# Designing a minibinder for a Streptomyces abyssalis peptidase inhibitor

The target is a peptidase inhibitor from Streptomyces abyssalis: MPASAQAAPVSQSPAVKAQQAQPSADAAAKGYKRCPKGYFCLFTGKNGKGAMARFKRGAHDLGDFGMDNSATSVWNRTSKYVKVYRKTNYRGYMGYFSPGAGGTMKKADNKISSLKVAR

The starting minibinder is: MKVYSFLIRKGENYVRITAKYDEKKDDYKKVIIEEYTPDEGLQQLIASGKEAKRYKKEVEKLIKKAKKQ

The two are predicted to dock like this:
């Protein structure tokens, strides 16, 4: 699916900031708050729980951290779009997260292997 | 408790593991795995408590790789 440089997502699940979509605000807020402003963050558990990985510009191989196919929730605290890929080295495009978007993933759950923060 | 820090060569780049290990329980309490690449910058995995325990096998695999270098 050819995506132009449009602001709107193409067929993916992250619609709102993860904090606003959480079933338990206190527990979710603690987990997601580990993500610093300016970073894109992945979490191995739902609702910002589990181990956290953080990225400012991208990751060509999440397997370097034992995070390959392990991300379950996400929070994009950058001001940029972040593209995610099923394979390493930006192959197998799966979609993107708008600035501020996040939450527990459905389609991309445990399937992300690389990611790129737009310039 | 013991604190380990290892550097693993990955082509032109390095991955650093810092781990806090509980000898009595044979588990990890905190694990940080980080990599810097020119195109992606700093990338960091941070696992604490239960999540650090789940990384035991991954940490030990990476430590073995580091010792072979």
């Amino acid at each position: 699916m050819p995506a132009s440089a449009q602001a709107a997502p193409v067929s993916q699940s992250p619609a709102v900031k993860a904090q606003q979509a959480q079933p338990s605000a206190d527990a979710a807020a603690k987990g997601y708050k580990r993500c610093p402003k300016g970073y894109f963050c992945l979490f191995t558990g739902k609702n910002g729980k589990g181990a956290m990985a953080r990225f400012k510009r991208g990751a060509h191989d999440l397997g370097d951290f034992g995070m390959d196919n392990s991300a379950t929730s996400v929070w994009n605290r950058t001001s940029k779009y972040v593209k995610v890929y099923r394979k390493t080295n930006y192959r197998g495009y799966m979609g993107y997260f708008s600035p501020g978007a996040g939450g527990t993933m459905k389609k991309a759950d445990n399937k992300i292997s690389s990611l790129k923060v737009a310039r | 408790m013991k604190v380990y820090s290892f550097l693993i060569r990955k082509g032109e780049n390095y991955v650093r593991i810092t781990a806090k290990y509980d000898e009595k329980k044979d588990d990890y309490k905190k694990v940080i795995i980080e990599e810097y690449t020119p195109d992606e910058g700093l990338q960091q995995l941070i696992a604490s408590g239960k999540e650090a325990k789940r990384y035991k096998k991954e940490v030990e695999k990476l430590i073995k790789k580091a010792k072979k270098q």

Every structure and effect described here comes from a computer prediction of the complex, and none is measured.

## The strands and turn beside the target's Arg57

The first mutant, T37G+P38E, scores level with the starting design, which remains the template, the best design so far and the parent of each new mutant. The binder's Thr37 only grazes the target's Arg57 and His60, and glycine still brushes Arg57. Glu38 keeps the backbone hydrogen bond that Pro38 makes to Arg57, a bond that apparently needs no particular side chain.

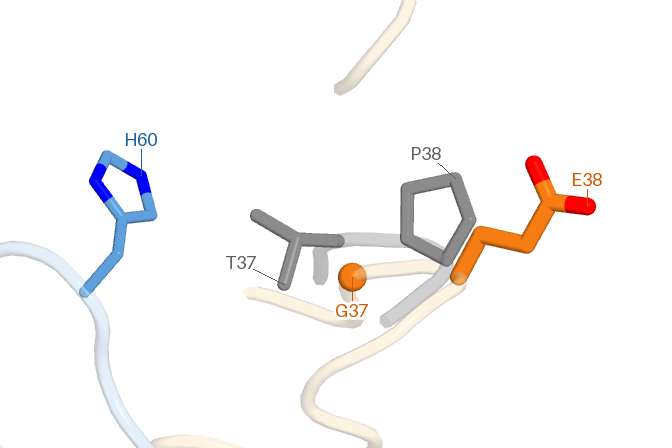
P38E and T37G near the target's His60, with old side chains in gray, new ones in orange and target residues in blue. The close-ups each come from a single predicted structure, whose polar contacts are dashed; the text counts only contacts that most of the models share.

E35M+I46P is strongly disfavored by the calculation. In the template, the binder's Glu35 lies against the target's Phe65 and the like-charged Asp64, while Ile46 pairs backbone to backbone with the target's Met52. The mutant cannot be placed reliably. Proline lacks an amide hydrogen and fits poorly in a strand, so it is the natural suspect, but the two substitutions are not separated.

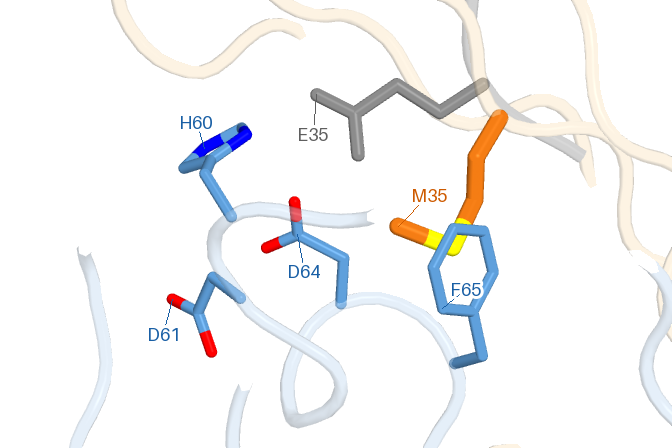
E35M laid onto the template's pose, with the target's His60, Asp61, Asp64 and Phe65.

With E40R, the modelled interaction gets much weaker. The binder's Glu40 rests on the target's Gly58 and Ala59 and hydrogen-bonds to Tyr90, whereas the arginine mutant finds no convincing pose. A longer, positive side chain probably cannot replace the carboxylate as an acceptor, and the target's nearby Arg57 may repel it.

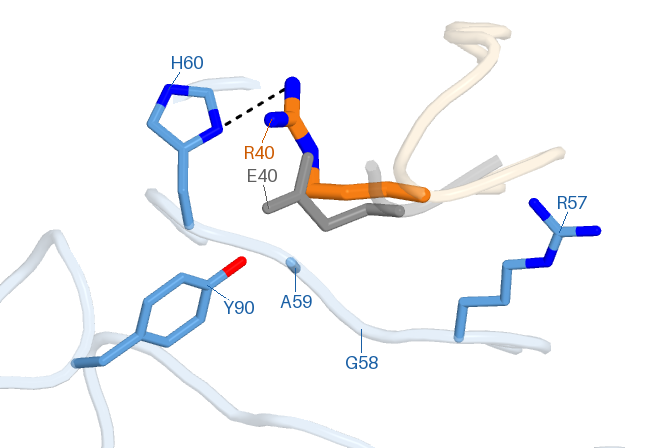
E40R beside the target's Arg57, Gly58, Ala59, His60 and Tyr90.

## The loop facing the target's Ala51 and the strand leading to it

Y55D scores far below the template. The binder's Tyr55 covers the target's Ala51 and Gly66 and hydrogen-bonds to the Gly66 backbone. With aspartate, the binder's position becomes uncertain. The likely trouble is that a small charged group replaces a broad ring on a largely nonpolar patch.

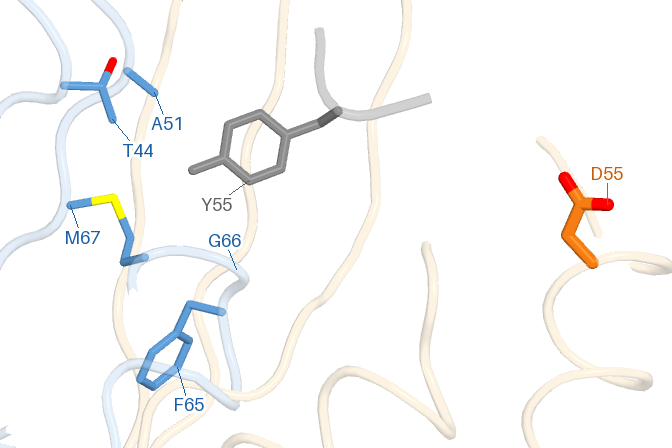
Y55D laid onto the template's pose, among the target's Thr44, Ala51, Phe65, Gly66 and Met67.

E51M is predicted to diminish binding. The binder's Glu51 lies against the target's Gly50 and Ala51, and the methionine mutant has no dependable pose. This loop position may prefer a polar or acidic group, although Glu51 has no charged partner that would explain it.

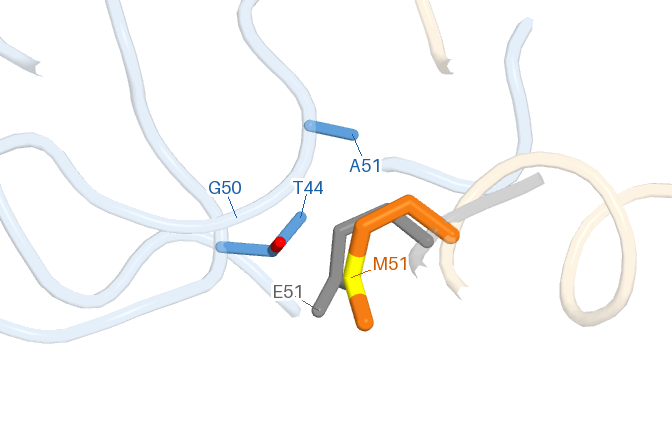
E51M next to the target's Thr44, Gly50 and Ala51.

L45H+E51Q is much less likely to bind, by the model. The binder's Leu45 sits among the target's Ala53, Phe65 and Met67, a greasy setting for a polar imidazole, while Gln51 removes the charge beside the target's Gly50 and Ala51. No trustworthy complex emerges, and either substitution could be responsible.

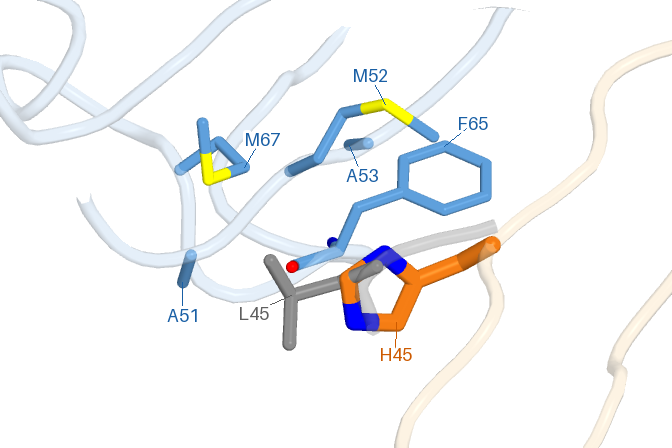
L45H with the target's Ala51, Met52, Ala53, Phe65 and Met67.

For Q44W, the calculation gives a result far below the template. The binder's Gln44 pairs its backbone with the target's Arg54, and also lies along that residue and hydrogen-bonds to it through the side chain. Tryptophan leaves the docking unresolved. Its bulky ring presumably cannot reproduce the amide's bond and may disturb the strand pairing.

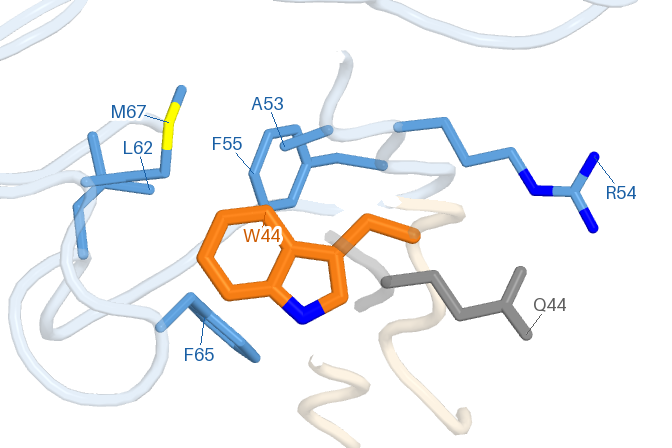
Q44W laid onto the template's pose, with the target's Ala53, Arg54, Phe55, Leu62, Phe65 and Met67.

## The rim near the target's His60

T37S makes the modelled interaction weaker. The binder's Thr37 has only glancing contact with the target's Arg57 and His60, and serine holds no consistent contact at all. Since glycine is tolerated here alongside P38E, the missing methyl group is an unconvincing explanation, and the contacts leave the result unclear.

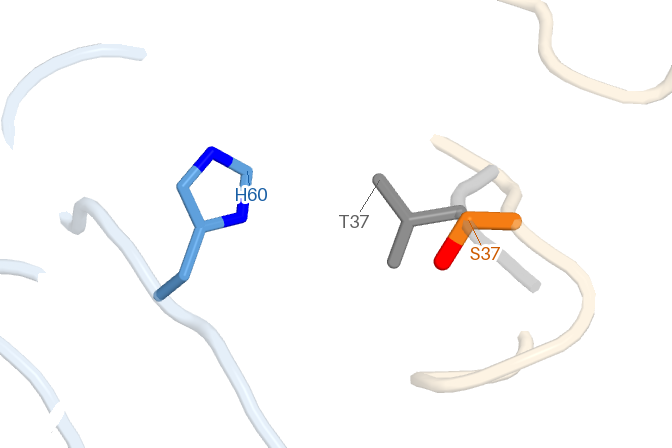
T37S near the target's His60.

## Around the target's Asp64 and Phe65

Y55F is favored by the calculation and becomes the new template. Removing the hydroxyl gives up the hydrogen bond to the target's Gly66, but the ring keeps its hold on Ala51 and Gly66 and now reaches Phe65 and Met67. Taken with Y55D, this suggests that nonpolar coverage matters more here than the hydrogen bond. Elsewhere, the binder's Arg54 meets the target's Thr44, its Glu58 meets Phe65, and its Asp39 gains a backbone hydrogen bond to Arg119, while its Leu45 leaves Ala53.

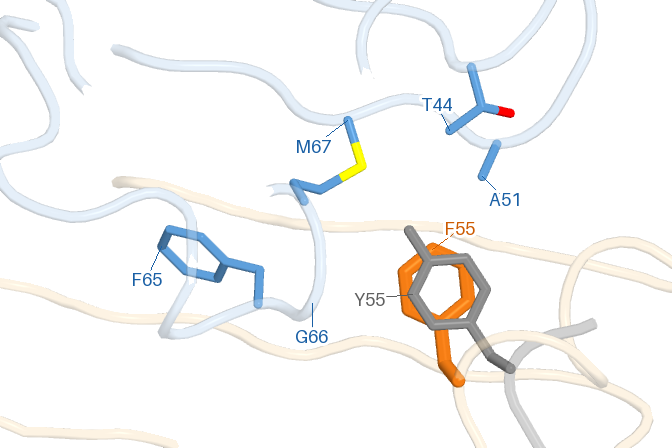
Y55F among the target's Thr44, Ala51, Phe65, Gly66 and Met67.

L45F is predicted to diminish binding sharply. The binder's Leu45 now packs against the target's Phe65 and Met67, and with phenylalanine the model settles on no reliable arrangement. The ring is suitably nonpolar, so its size or rigidity is the more likely problem.

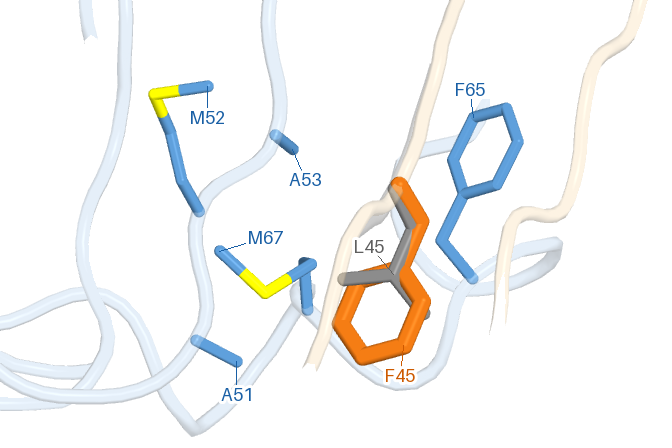
L45F beside the target's Ala51, Met52, Ala53, Phe65 and Met67.

E35K scores far above the template and is carried forward with Y55F. The binder's Glu35 places a negative charge close to the target's Asp64. Lysine forms a salt bridge there instead, and still lies against the target's Phe65. Turning repulsion into attraction without losing the packing plausibly accounts for the size of the gain.

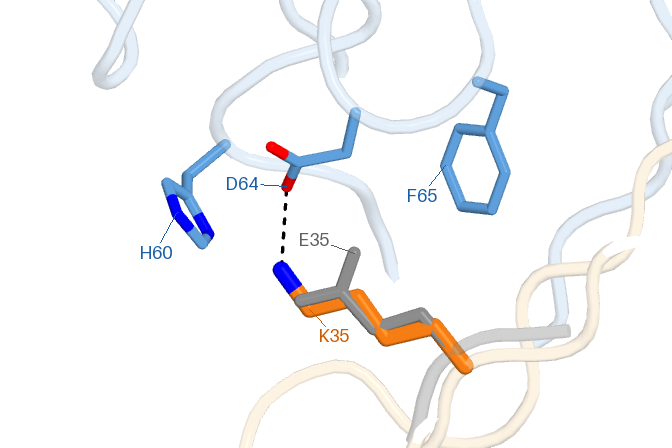
E35K with the target's His60, Asp64 and Phe65.

With A47G+E51V, the binder is less likely to bind, by the model. Its Gly47 just skims the target's Ala51, as Ala47 does, and Val51 touches the target's Gly50 and Ala51, as Glu51 does. The binder's Phe55 loses contact with the target's Gly66, while its Asp39 gains a backbone hydrogen bond to Arg57. Glycine may loosen the strand, or valine may share methionine's drawback at position 51, but this mutant cannot distinguish the two.

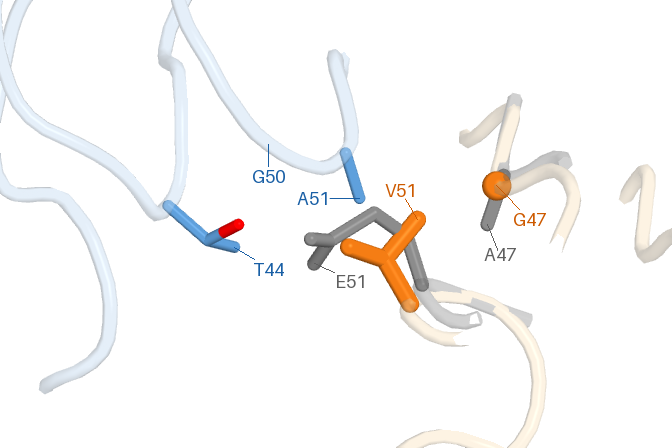
E51V and A47G near the target's Thr44, Gly50 and Ala51.

The calculation disfavors K35N. Asparagine still touches the target's Phe65 but loses the salt bridge to Asp64. Because a neutral side chain also avoids the original repulsion, the drop suggests that the positive charge of the binder's Lys35 contributes in its own right.

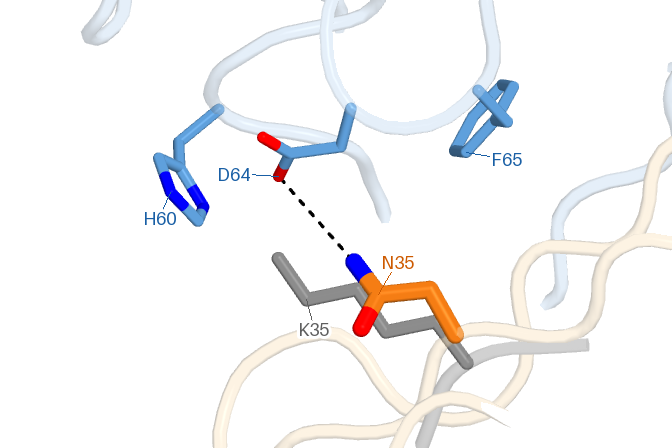
K35N with the target's His60, Asp64 and Phe65.

## Along the paired strand and its neighbors

L42F+E51D is predicted to boost binding, and both substitutions join the template. Like leucine, the binder's Phe42 packs against the target's Tyr39 and pairs its backbone with Lys56. Asp51 keeps both the negative charge and the contacts with the target's Gly50 and Ala51, while the binder's Gln43 loses touch with Gly58. An aromatic partner may suit Tyr39, or a shorter acid may suit the loop, but the contacts show no clear gain and neither substitution is tested alone.

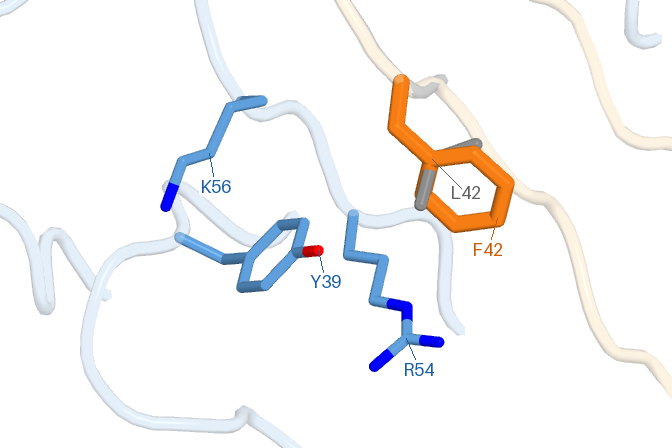
L42F beside the target's Tyr39, Arg54 and Lys56.

P38M leaves the modelled interaction essentially unchanged and is not kept. The binder's Met38 makes the same backbone hydrogen bond to the target's Arg57 as proline and glutamate, again suggesting that the side chain matters little.

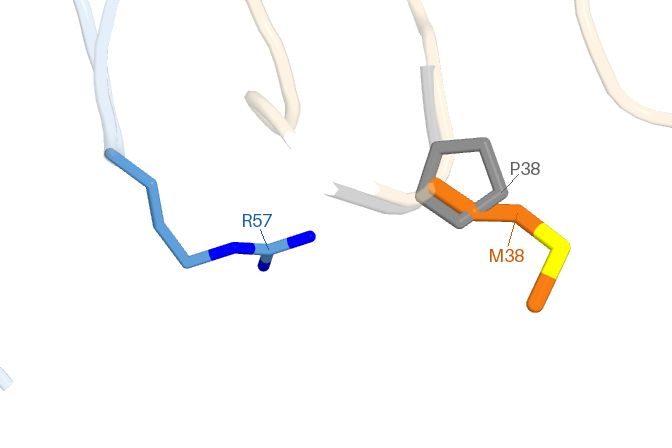
P38M next to the target's Arg57.

I33T scores about the same as the template, which retains isoleucine. Both side chains at this binder position touch the target's Phe65. Threonine is also beta-branched and has a methyl group, which may be all this contact needs.

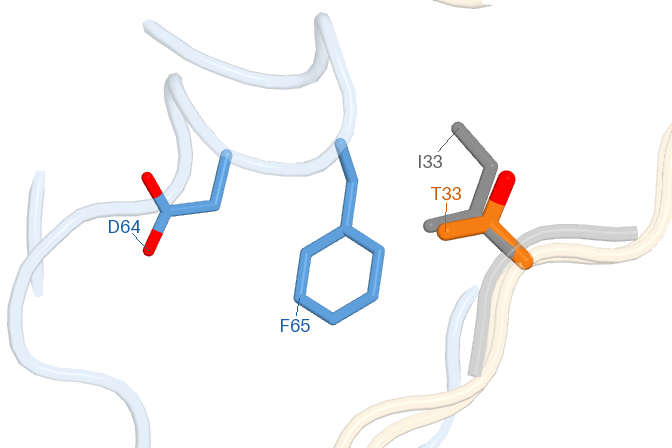
I33T near the target's Asp64 and Phe65.

L45F, now made in the current template, is strongly disfavored by the calculation. This time there is a pose to inspect. The ring keeps leucine's contacts with the target's Phe65 and Met67 and adds Ala51 and Ala53, and the binder's Leu62 reaches Asp64 and Phe65. However, the binder's Phe55 loses the target's Phe65 and Gly66, and its Arg54 loses Thr44. The larger side chain seems to displace its neighbors, so its extra contacts come at the expense of existing packing.

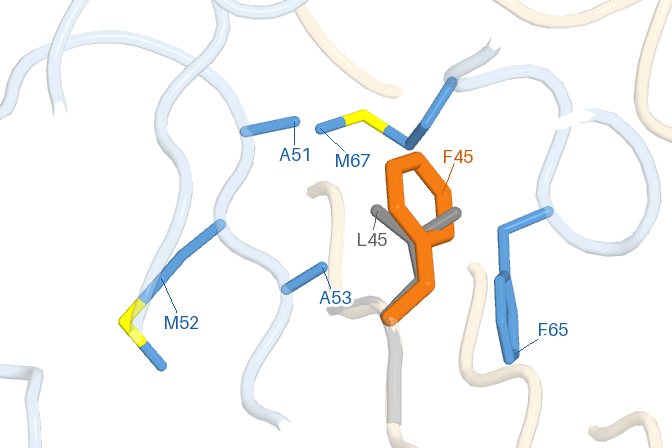
L45F among the target's Ala51, Met52, Ala53, Phe65 and Met67.

## What the target asks of a binder

The best design carries E35K+L42F+E51D+Y55F. It scores far above the starting design, with a confidently predicted interface.

Its sequence is: MKVYSFLIRKGENYVRITAKYDEKKDDYKKVIIEKYTPDEGFQQLIASGKDAKRFKKEVEKLIKKAKKQ

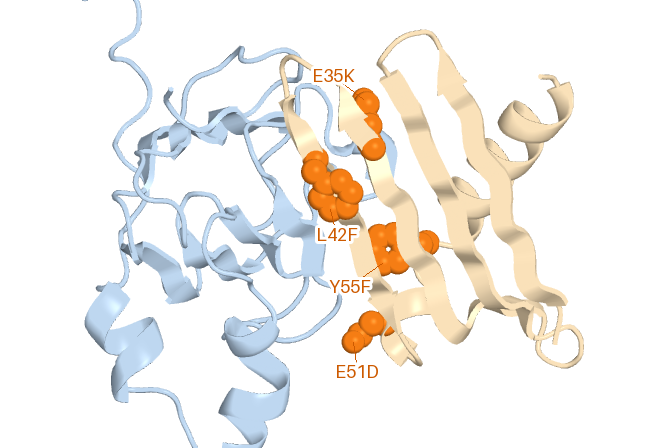
The final complex, with the target in pale blue, the binder in pale orange and the side chains that differ from the start as orange spheres.

The predictions favor a binder strand that pairs with the target's backbone, joining binder positions 42, 44 and 46 to the target's Lys56, Arg54 and Met52. Glutamine at 44 is preferred to tryptophan, and proline is probably best kept out of this strand. At the strand's start, the binder's Glu40 hydrogen-bonds to the target's His60 and Tyr90 in the final model, and arginine is a poor replacement.

The target's Phe65 and Met67 form the nonpolar center, where the calculation prefers leucine at binder position 45 and phenylalanine at 55. A larger ring at 45 or a small acid at 55 is heavily penalized. Beside this patch, the target's Asp64 calls for a positive partner, and lysine at binder position 35 gives the largest predicted gain.

Less certainly, the predictions favor an acid at binder position 51, and phenylalanine at 42 is supported only together with Asp51. Binder positions 33 and 38 tolerate the substitutions tried, while serine at 37 is disfavored for no clear reason. Overall, the model rewards matched charge and well-fitted nonpolar side chains along an intact strand pairing.